Side-chain replacements in a minibinder against a bacterial SMODS domain-containing nucleotidyltransferase

Target sequence: MSKRYGRITKALNQYFYNLDSKTANSLQVGSYGRFTGIRGISDLDMLYFLPATAWPRFRDRQSYLLQVVKTEIKKTFKNTDIRGDGQVVVVKFKNQEVEVVPVFSNEDGTFTYPDT

Starting binder, 76 residues: MKEPKEIIIKIVIGRDKDGIPAFKVDILELQENGELVVAKGAPVALNAEQVPKAEPLARLVARILLRKYERYVASQ

Structure prediction before any mutation:
């Protein structure tokens, strides 16, 4: 597991759950895009699962969600370029980019993927 | 705008080469000559809390990858 994935997860868990964890509420997917034959498809590195209670705050505000996620990751990686890009937050480290997809966990065990 | 090619999204739920519970999501593009151009994912390892959620998690990853593919096609 990349140390960077864990630090990103911890920053978001602290904000959204008041939780000190580098592993909870995330799924580390790895890099798909670098090994595909389709160069226009970007990587998918990790998912982060927000609590269902956050849904009312963000439900029609995809850009605001991405801004909040960017802001909270930036608190841990203050000198790193971080940007929202469509439905994802991209953390641009010197030697890799990490694409973080925020997802809502519904109370019934399904997931809501923000659509913009 | 071009029509997208037919695709197959393959989900395999099981264990990786080290015996760790995992799923894998691949995108297979059906070509006119019968060949598949494959965008293959690495196995996604699951911890104990994630194992019972393997199917909905795999489907979520598939949905996200399909969206990325659709955006790619739309940009051609």
């Amino acid at each position: 597991m990349s140390k960077r994935y864990g630090r990103i997860t911890k920053a978001l868990n602290q904000y959204f759950y008041n939780l000190d964890s580098k592993t909870a509420n995330s799924l580390q997917v790895g890099s798909y895009g670098r090994f595909t034959g389709i160069r226009g498809i970007s990587d998918l590195d990790m998912l982060y699962f927000l609590p269902a209670t956050a849904w009312p705050r963000f439900r029609d505000r995809q850009s605001y969600l991405l801004q909040v996620v960017k802001t909270e990751i930036k608190k841990t990686f203050k000198n790193t370029d971080i940007r929202g890009d469509g439905q994802v937050v991209v953390v641009k480290f010197k030697n890799q980019e990490v694409e973080v997809v925020p997802v809502f966990s519904n109370e019934d065990g399904t997931f809501t993927y923000p659509d913009t | 705008m071009k029509e997208p090619k037919e695709i197959i999204i393959k989900i395999v739920i099981g264990r990786d080469k080290d015996g760790i519970p995992a799923f894998k999501v691949d995108i297979l593009e059906l070509q006119e000559n019968g060949e598949l151009v494959v965008a293959k994912g690495a196995p996604v390892a699951l911890n104990a809390e994630q194992v019972p959620k393997a199917e909905p998690l795999a489907r979520l990853v598939a949905r996200i990858l399909l969206r990325k593919y659709e955006r790619y096609v739309a940009s051609q």

All structures and effects on binding described here are computational predictions, not measurements.

Variant 1. With p.Glu29Lys/p.Val37Arg/p.Pro43Arg in the starting binder, predicted affinity rises. Arg43, on the binder's third strand, forms a backbone hydrogen bond with target Gly30 and rests against target Tyr32. Proline has no amide hydrogen to donate, so replacing it may help this strand pair with the target. Arg37 grazes the target's Thr36 and Ile38, Lys29 stays out of contact, and binder Lys40 gains a salt bridge to target Asp43. All three replacements are kept in what becomes the template, the best design so far.

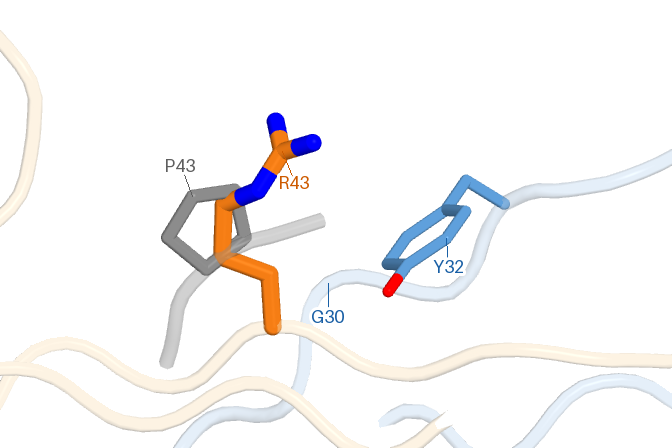
The p.Pro43Arg replacement beside target Gly30 and Tyr32, with the old side chain gray, the new one orange and target residues blue. Only one of the repeated predictions is pictured each time, with dashes for its possible hydrogen bonds; a bond that most other predictions lack is treated as absent in the text.

Variant 2. The modelled interaction gets weaker with p.Val25Phe/p.Arg63Val. Arg63 on the binder's helix lay against target Tyr113, which the short valine hardly reaches. Phe25 adds a backbone hydrogen bond to target Tyr32, but the lost reach at position 63 may matter more. The template is unchanged.

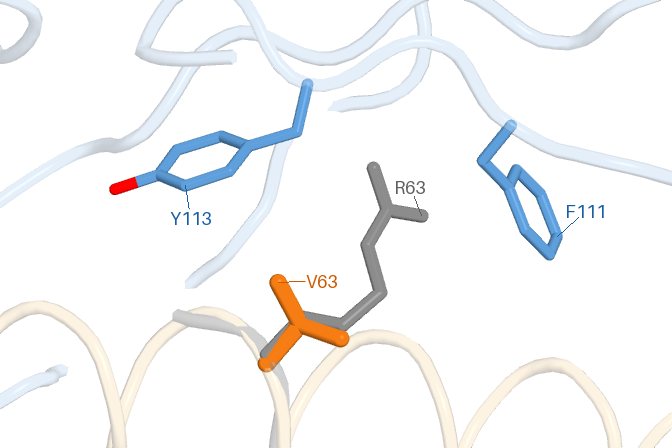
The p.Arg63Val replacement with target Phe111 and Tyr113.

Variant 3. Predicted affinity falls sharply for p.Leu46Lys/p.Pro56Met/p.Arg67Ile. No reliable bound arrangement emerges, so only the old contacts offer clues. Binder Leu46 and Pro56 touched the target lightly, whereas Arg67 lay against the target's Gln87 and Tyr113, hydrogen-bonded to that tyrosine and paired with its Asp115. Isoleucine cannot supply those polar interactions, although the other replacements may also contribute.

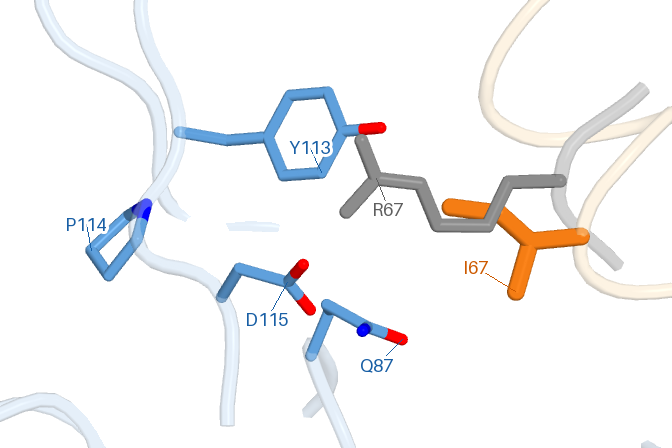
The p.Arg67Ile replacement with target Gln87, Tyr113, Pro114 and Asp115.

Variant 4. After p.Ala42Leu/p.Leu60Val/p.Leu65Val, predicted affinity is essentially unchanged. On the helix, Leu60 covered a hydrophobic target patch of Leu47, Phe49, Val103, Phe111 and Tyr113, while Val60 retains only Phe111. Val65 lets go of target Leu44. On the strand, however, the larger Leu42 settles against the target's Val29, Ser31 and Leu44, so gains and losses may cancel. The template stays.

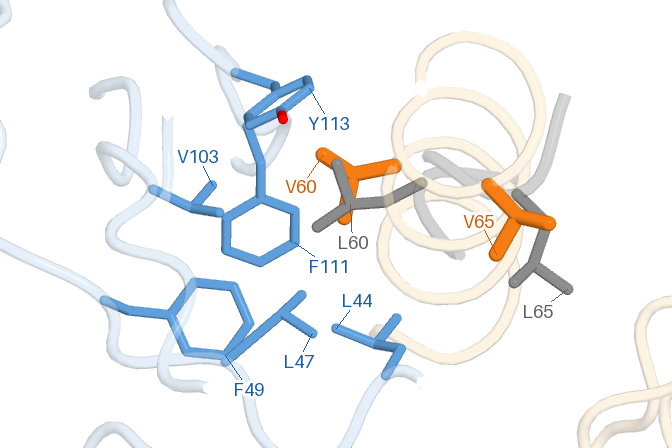
The p.Leu60Val/p.Leu65Val replacements with target Leu44, Leu47, Phe49, Val103, Phe111 and Tyr113.

Variant 5. Introducing p.Leu36Pro/p.Lys40Glu/p.Gln50Asn makes the modelled interaction weaker. The charge reversal at binder position 40 removes the salt bridge to target Asp43, and the shorter Asn50 loses glutamine's hydrogen bond to the backbone of target Ser26. Pro36 makes no lasting contact, though proline generally suits strands poorly. The binder shifts on the target, perhaps because these polar links helped to position it.

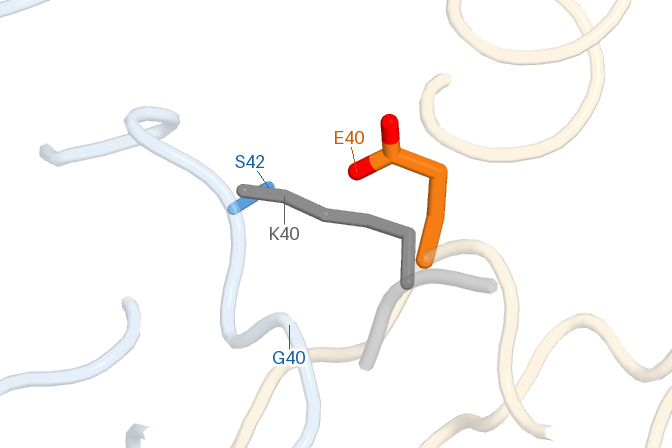
The p.Lys40Glu replacement near target Gly40 and Ser42, with the old binder superimposed on the new pose.

Variant 6. For p.Arg37Ile/p.Arg67His/p.Lys68Glu, predicted affinity falls. Binder Lys68 hydrogen-bonded to target Ser42, lay against target Leu44 and formed a salt bridge with target Glu99. Glu68 does none of this. His67 keeps only the contact with target Gln87, and Ile37 is out of touch with the target. Removing positive charge near the target's Glu99 and Asp115 is a plausible cause.

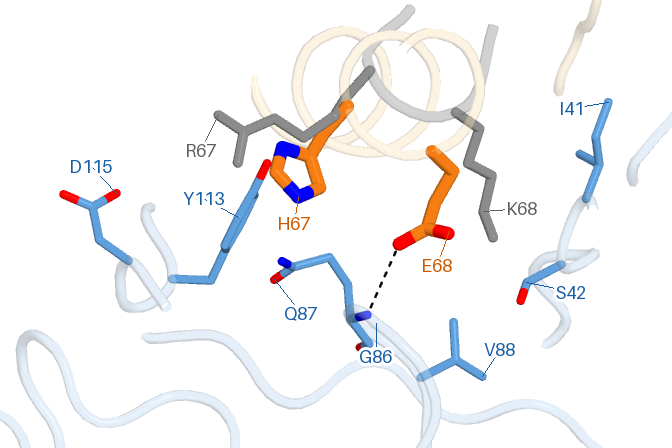
The p.Arg67His/p.Lys68Glu replacements with target Ile41, Ser42, Gln87, Val88, Tyr113 and Asp115.

Variant 7. A weaker modelled interaction follows p.Leu57Phe/p.Leu60Ala/p.Val61Thr, all on the helix. Phe57 meets the same target residues as leucine did, Leu27, Phe49 and Phe111, and Thr61 remains a marginal contact. Ala60 keeps only target Phe111. Valine made a similar retreat in variant 4 without a net penalty, so the difference may lie in alanine's still smaller size or in the accompanying replacements.

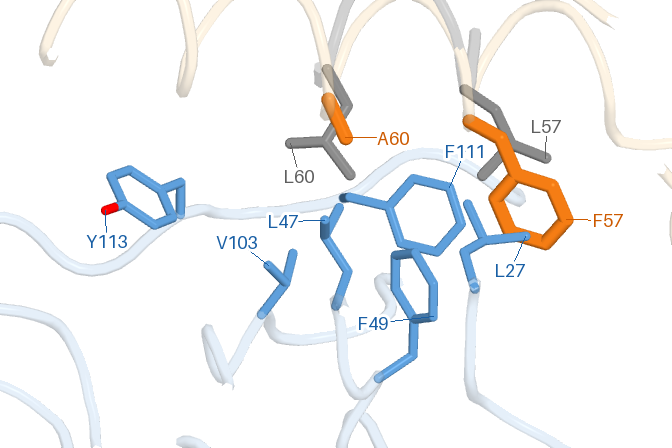
The p.Leu57Phe/p.Leu60Ala replacements with target Leu27, Leu47, Phe49, Val103, Phe111 and Tyr113.

Variant 8. With p.Ile13Val/p.Lys40Ile/p.Val44Gln, the modelled interaction gets much weaker. Binder Val44 sat against the target's hydrophobic Leu27 and Val29. The polar Gln44 gives up Val29 and hydrogen-bonds to the backbone of target Gln28 instead, probably a poor exchange. Ile40 cannot keep the salt bridge to target Asp43, and binder Gln50 loses its hydrogen bond as well. Position 13 makes no steady contact in either form.

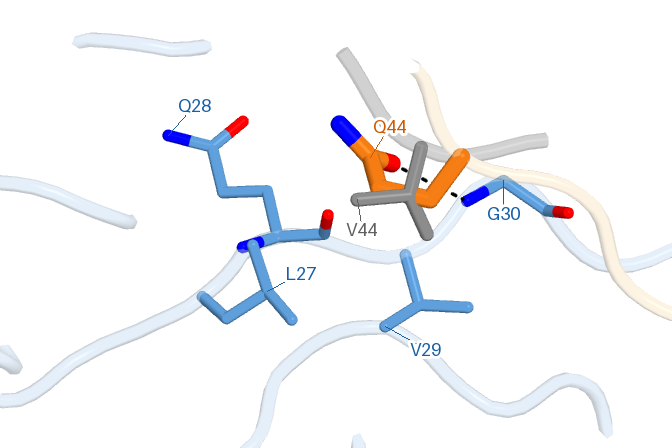
The p.Val44Gln replacement with target Leu27, Gln28, Val29 and Gly30.

Variant 9. Predicted affinity rises with p.Asp26Ser/p.Leu28Glu/p.Arg67Lys. The binder's second strand engages target Tyr32 more fully: Ser26 lies against a ring that aspartate only brushed, Lys24 joins it, and Glu28 comes just within reach. A small neutral residue may suit this aromatic neighbor better than a carboxylate. Lys67 gives up arginine's contacts with the target's Gln87 and Tyr113 but preserves the salt bridge to its Asp115. This variant becomes the template.

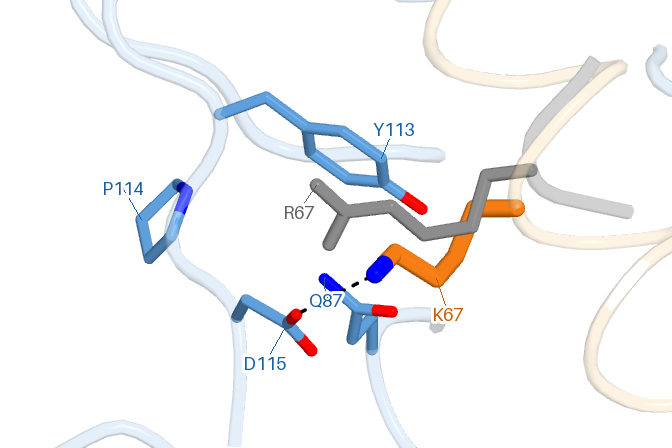
The p.Arg67Lys replacement with target Gln87, Tyr113, Pro114 and Asp115.

Variant 10. The modelled interaction gets stronger with p.Gln31Glu/p.Leu60Glu. Glu60 leaves the target's Leu47, Phe49 and Val103, but still lies against its Phe111 and Tyr113 and now hydrogen-bonds to the tyrosine, as does binder Arg63. Binder Val38 and Val61 gain contact with target Phe35 and Leu44, respectively, while Lys67 loses its salt bridge. Since Glu31 makes no steady contact, polar bonding at the rim of the hydrophobic patch is the likelier explanation. Both replacements enter the template.

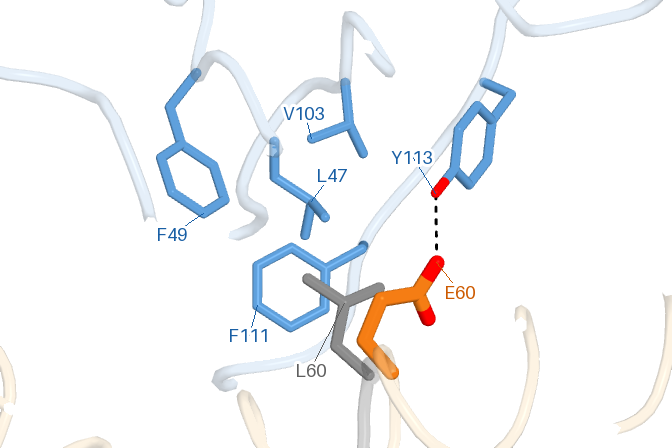
The p.Leu60Glu replacement with target Leu47, Phe49, Val103, Phe111 and Tyr113.

Variant 11. Combining p.Gln50Val/p.Glu60Leu/p.Lys68Met brings a large fall in predicted affinity. The binder has no dependable placement on the target. Each replacement removes a polar side chain that bonded to it: Gln50 to the backbone of target Ser26, Glu60 to target Tyr113, and Lys68 to target Ser42 and Glu99. Their individual contributions cannot be separated.

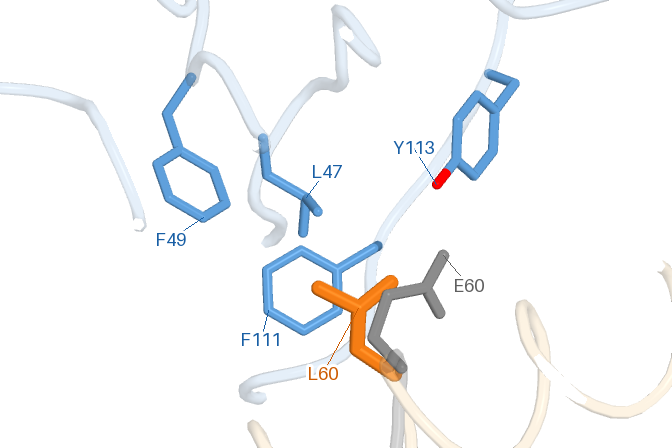
The p.Glu60Leu replacement near target Leu47, Phe49, Phe111 and Tyr113, with the variant superimposed on the template's pose.

Variant 12. Predicted affinity falls with p.Lys24Glu/p.Arg37Phe/p.Leu65Tyr. In the template, Arg37 hydrogen-bonds to the backbone of target Thr36, whereas Phe37 lies against the target's Gly37 and Ile38 without that bond. Glu24 leaves target Tyr32, and the binder's Ser26 and Val38 lose their hold on it too. The bulky Tyr65 makes only glancing contacts. Loosening around the target's Tyr32 may explain much of the decline.

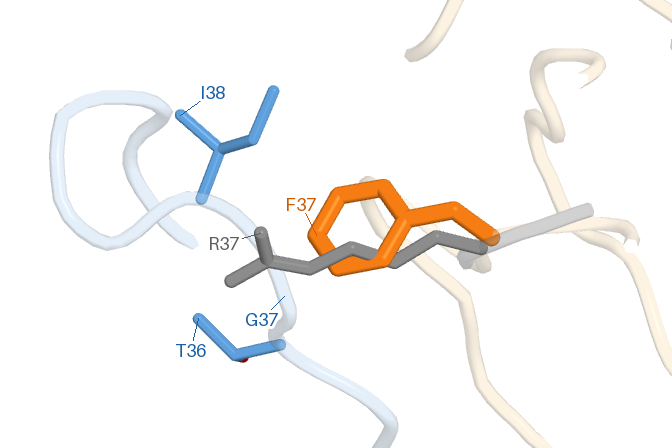
The p.Arg37Phe replacement with target Thr36, Gly37 and Ile38.

Variant 13. The modelled interaction becomes far weaker with p.Val38Gln/p.Leu57Trp/p.Glu60Tyr. No trustworthy complex is predicted. Binder Leu57 and Glu60 occupied neighboring helix turns against target Phe111, and two large aromatic side chains may crowd that surface. Gln38 also puts a polar group where valine met the rings of the target's Tyr32 and Phe35.

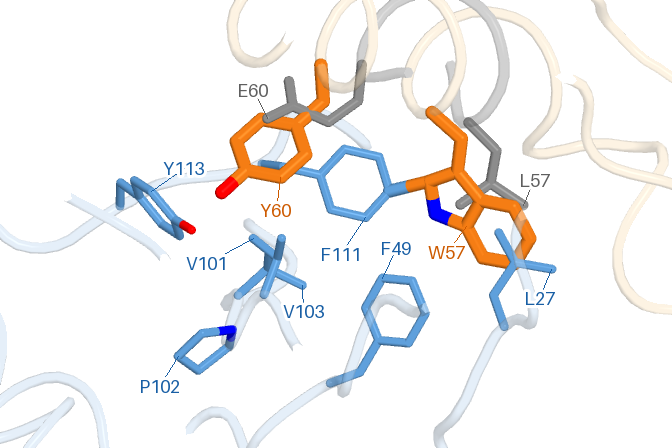
The p.Leu57Trp/p.Glu60Tyr replacements with target Leu27, Phe49, Val103, Phe111 and Tyr113.

Variant 14. With p.Lys40Leu/p.Arg43Leu/p.Glu60Leu, predicted affinity falls. Leu60 regains the target's Leu47, Phe49 and Val103, but the hydrogen bonds from binder positions 60 and 63 to target Tyr113 disappear. Leu40 loses the salt bridge to target Asp43 and the hydrogen bond to the backbone of target Ile41. Leu43 keeps the backbone pairing with target Gly30 but not the bond to target Ser31. Added hydrophobic contact, even with binder Lys67 paired to target Asp115 again, apparently cannot offset these losses.

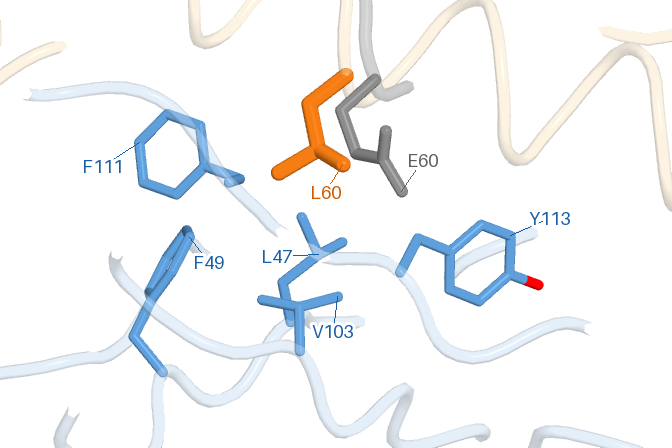
The p.Glu60Leu replacement with target Leu47, Phe49, Val103, Phe111 and Tyr113.

Variant 15. A much weaker modelled interaction results from p.Val38Leu/p.Pro56Glu/p.Tyr72Arg. Binder Tyr72 lay over the target's Ile38, Gly40 and Ile41, and Arg72 abandons that loop. Leu38 keeps target Tyr32 but trades target Phe35 for Arg34, while the adjacent binder Ala39 loses its backbone pairing with target Ile38. Glu56 rests on target Gly109, which seems little compensation for releasing the loop from both helix and strand.

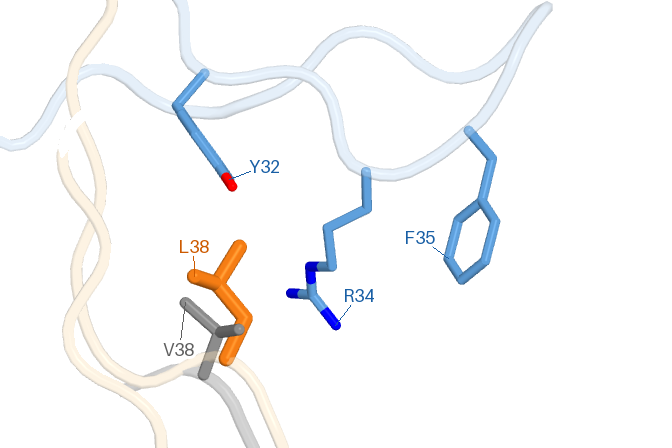
The p.Val38Leu replacement with target Tyr32, Arg34 and Phe35.

Variant 16. Predicted affinity falls steeply for p.Arg37His/p.Leu46Asp. No convincing bound position is found. Histidine may be too short to reproduce Arg37's hydrogen bond to the backbone of target Thr36. Binder Leu46 only grazed target Leu27, so the old contacts hardly explain so large an effect. Variant 3 also placed a charge at position 46, with a similar result, hinting that this leucine supports the binder's own structure.

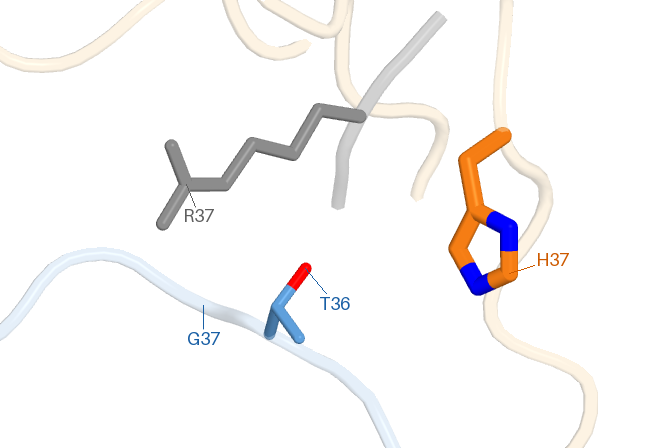
The p.Arg37His replacement near target Thr36 and Gly37, with the variant superimposed on the template's pose.

The best design is variant 10, which accumulates p.Asp26Ser/p.Leu28Glu/p.Glu29Lys/p.Gln31Glu/p.Val37Arg/p.Pro43Arg/p.Leu60Glu/p.Arg67Lys. Its predicted affinity is far above that of the starting binder, and its interface is modelled with confidence.

Final sequence: MKEPKEIIIKIVIGRDKDGIPAFKVSIEKLEENGELRVAKGARVALNAEQVPKAEPLAREVARILLKKYERYVASQ

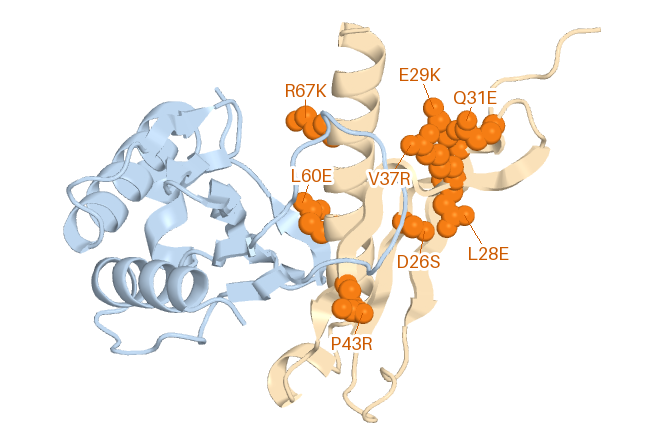
The whole final complex, with the target pale blue, the binder pale orange and side chains that differ from the start shown as orange spheres.

The predictions favor a binder that holds this target with both its strands and its helix, although no replacement was tested alone. On the strands, they favor small Ser26 beside target Tyr32, supported by binder Lys24, and compact hydrophobic valines at 38 and 44, facing the target's Tyr32/Phe35 and Leu27/Val29. The backbone at binder positions 39 and 43 should be free to pair with target Ile38 and Gly30. Long basic side chains suit positions 37, 40 and 43, where they bond to the target's backbone, with Lys40 also meeting target Asp43. In the following loop, Leu46 and the hydrogen-bonding Gln50 are best retained.

On the helix, the predictions favor Leu57 and Ile64 against the target's hydrophobic surface, Glu60 and Arg63 bonding to target Tyr113, and aromatic Tyr72 over the target loop from Ile38 to Ile41. Binder Lys68 and Arg71 supply positive charge for target Glu99 and Asp85, and Lys67 hydrogen-bonds to target Gln87. They disfavor removing the charge at binder positions 40 or 68, adding charge at 46, placing glutamine at 38 or 44, and crowding 57 and 60 with aromatic rings. Extra hydrophobic contact appears to be a poor substitute for well-placed hydrogen bonds and salt bridges.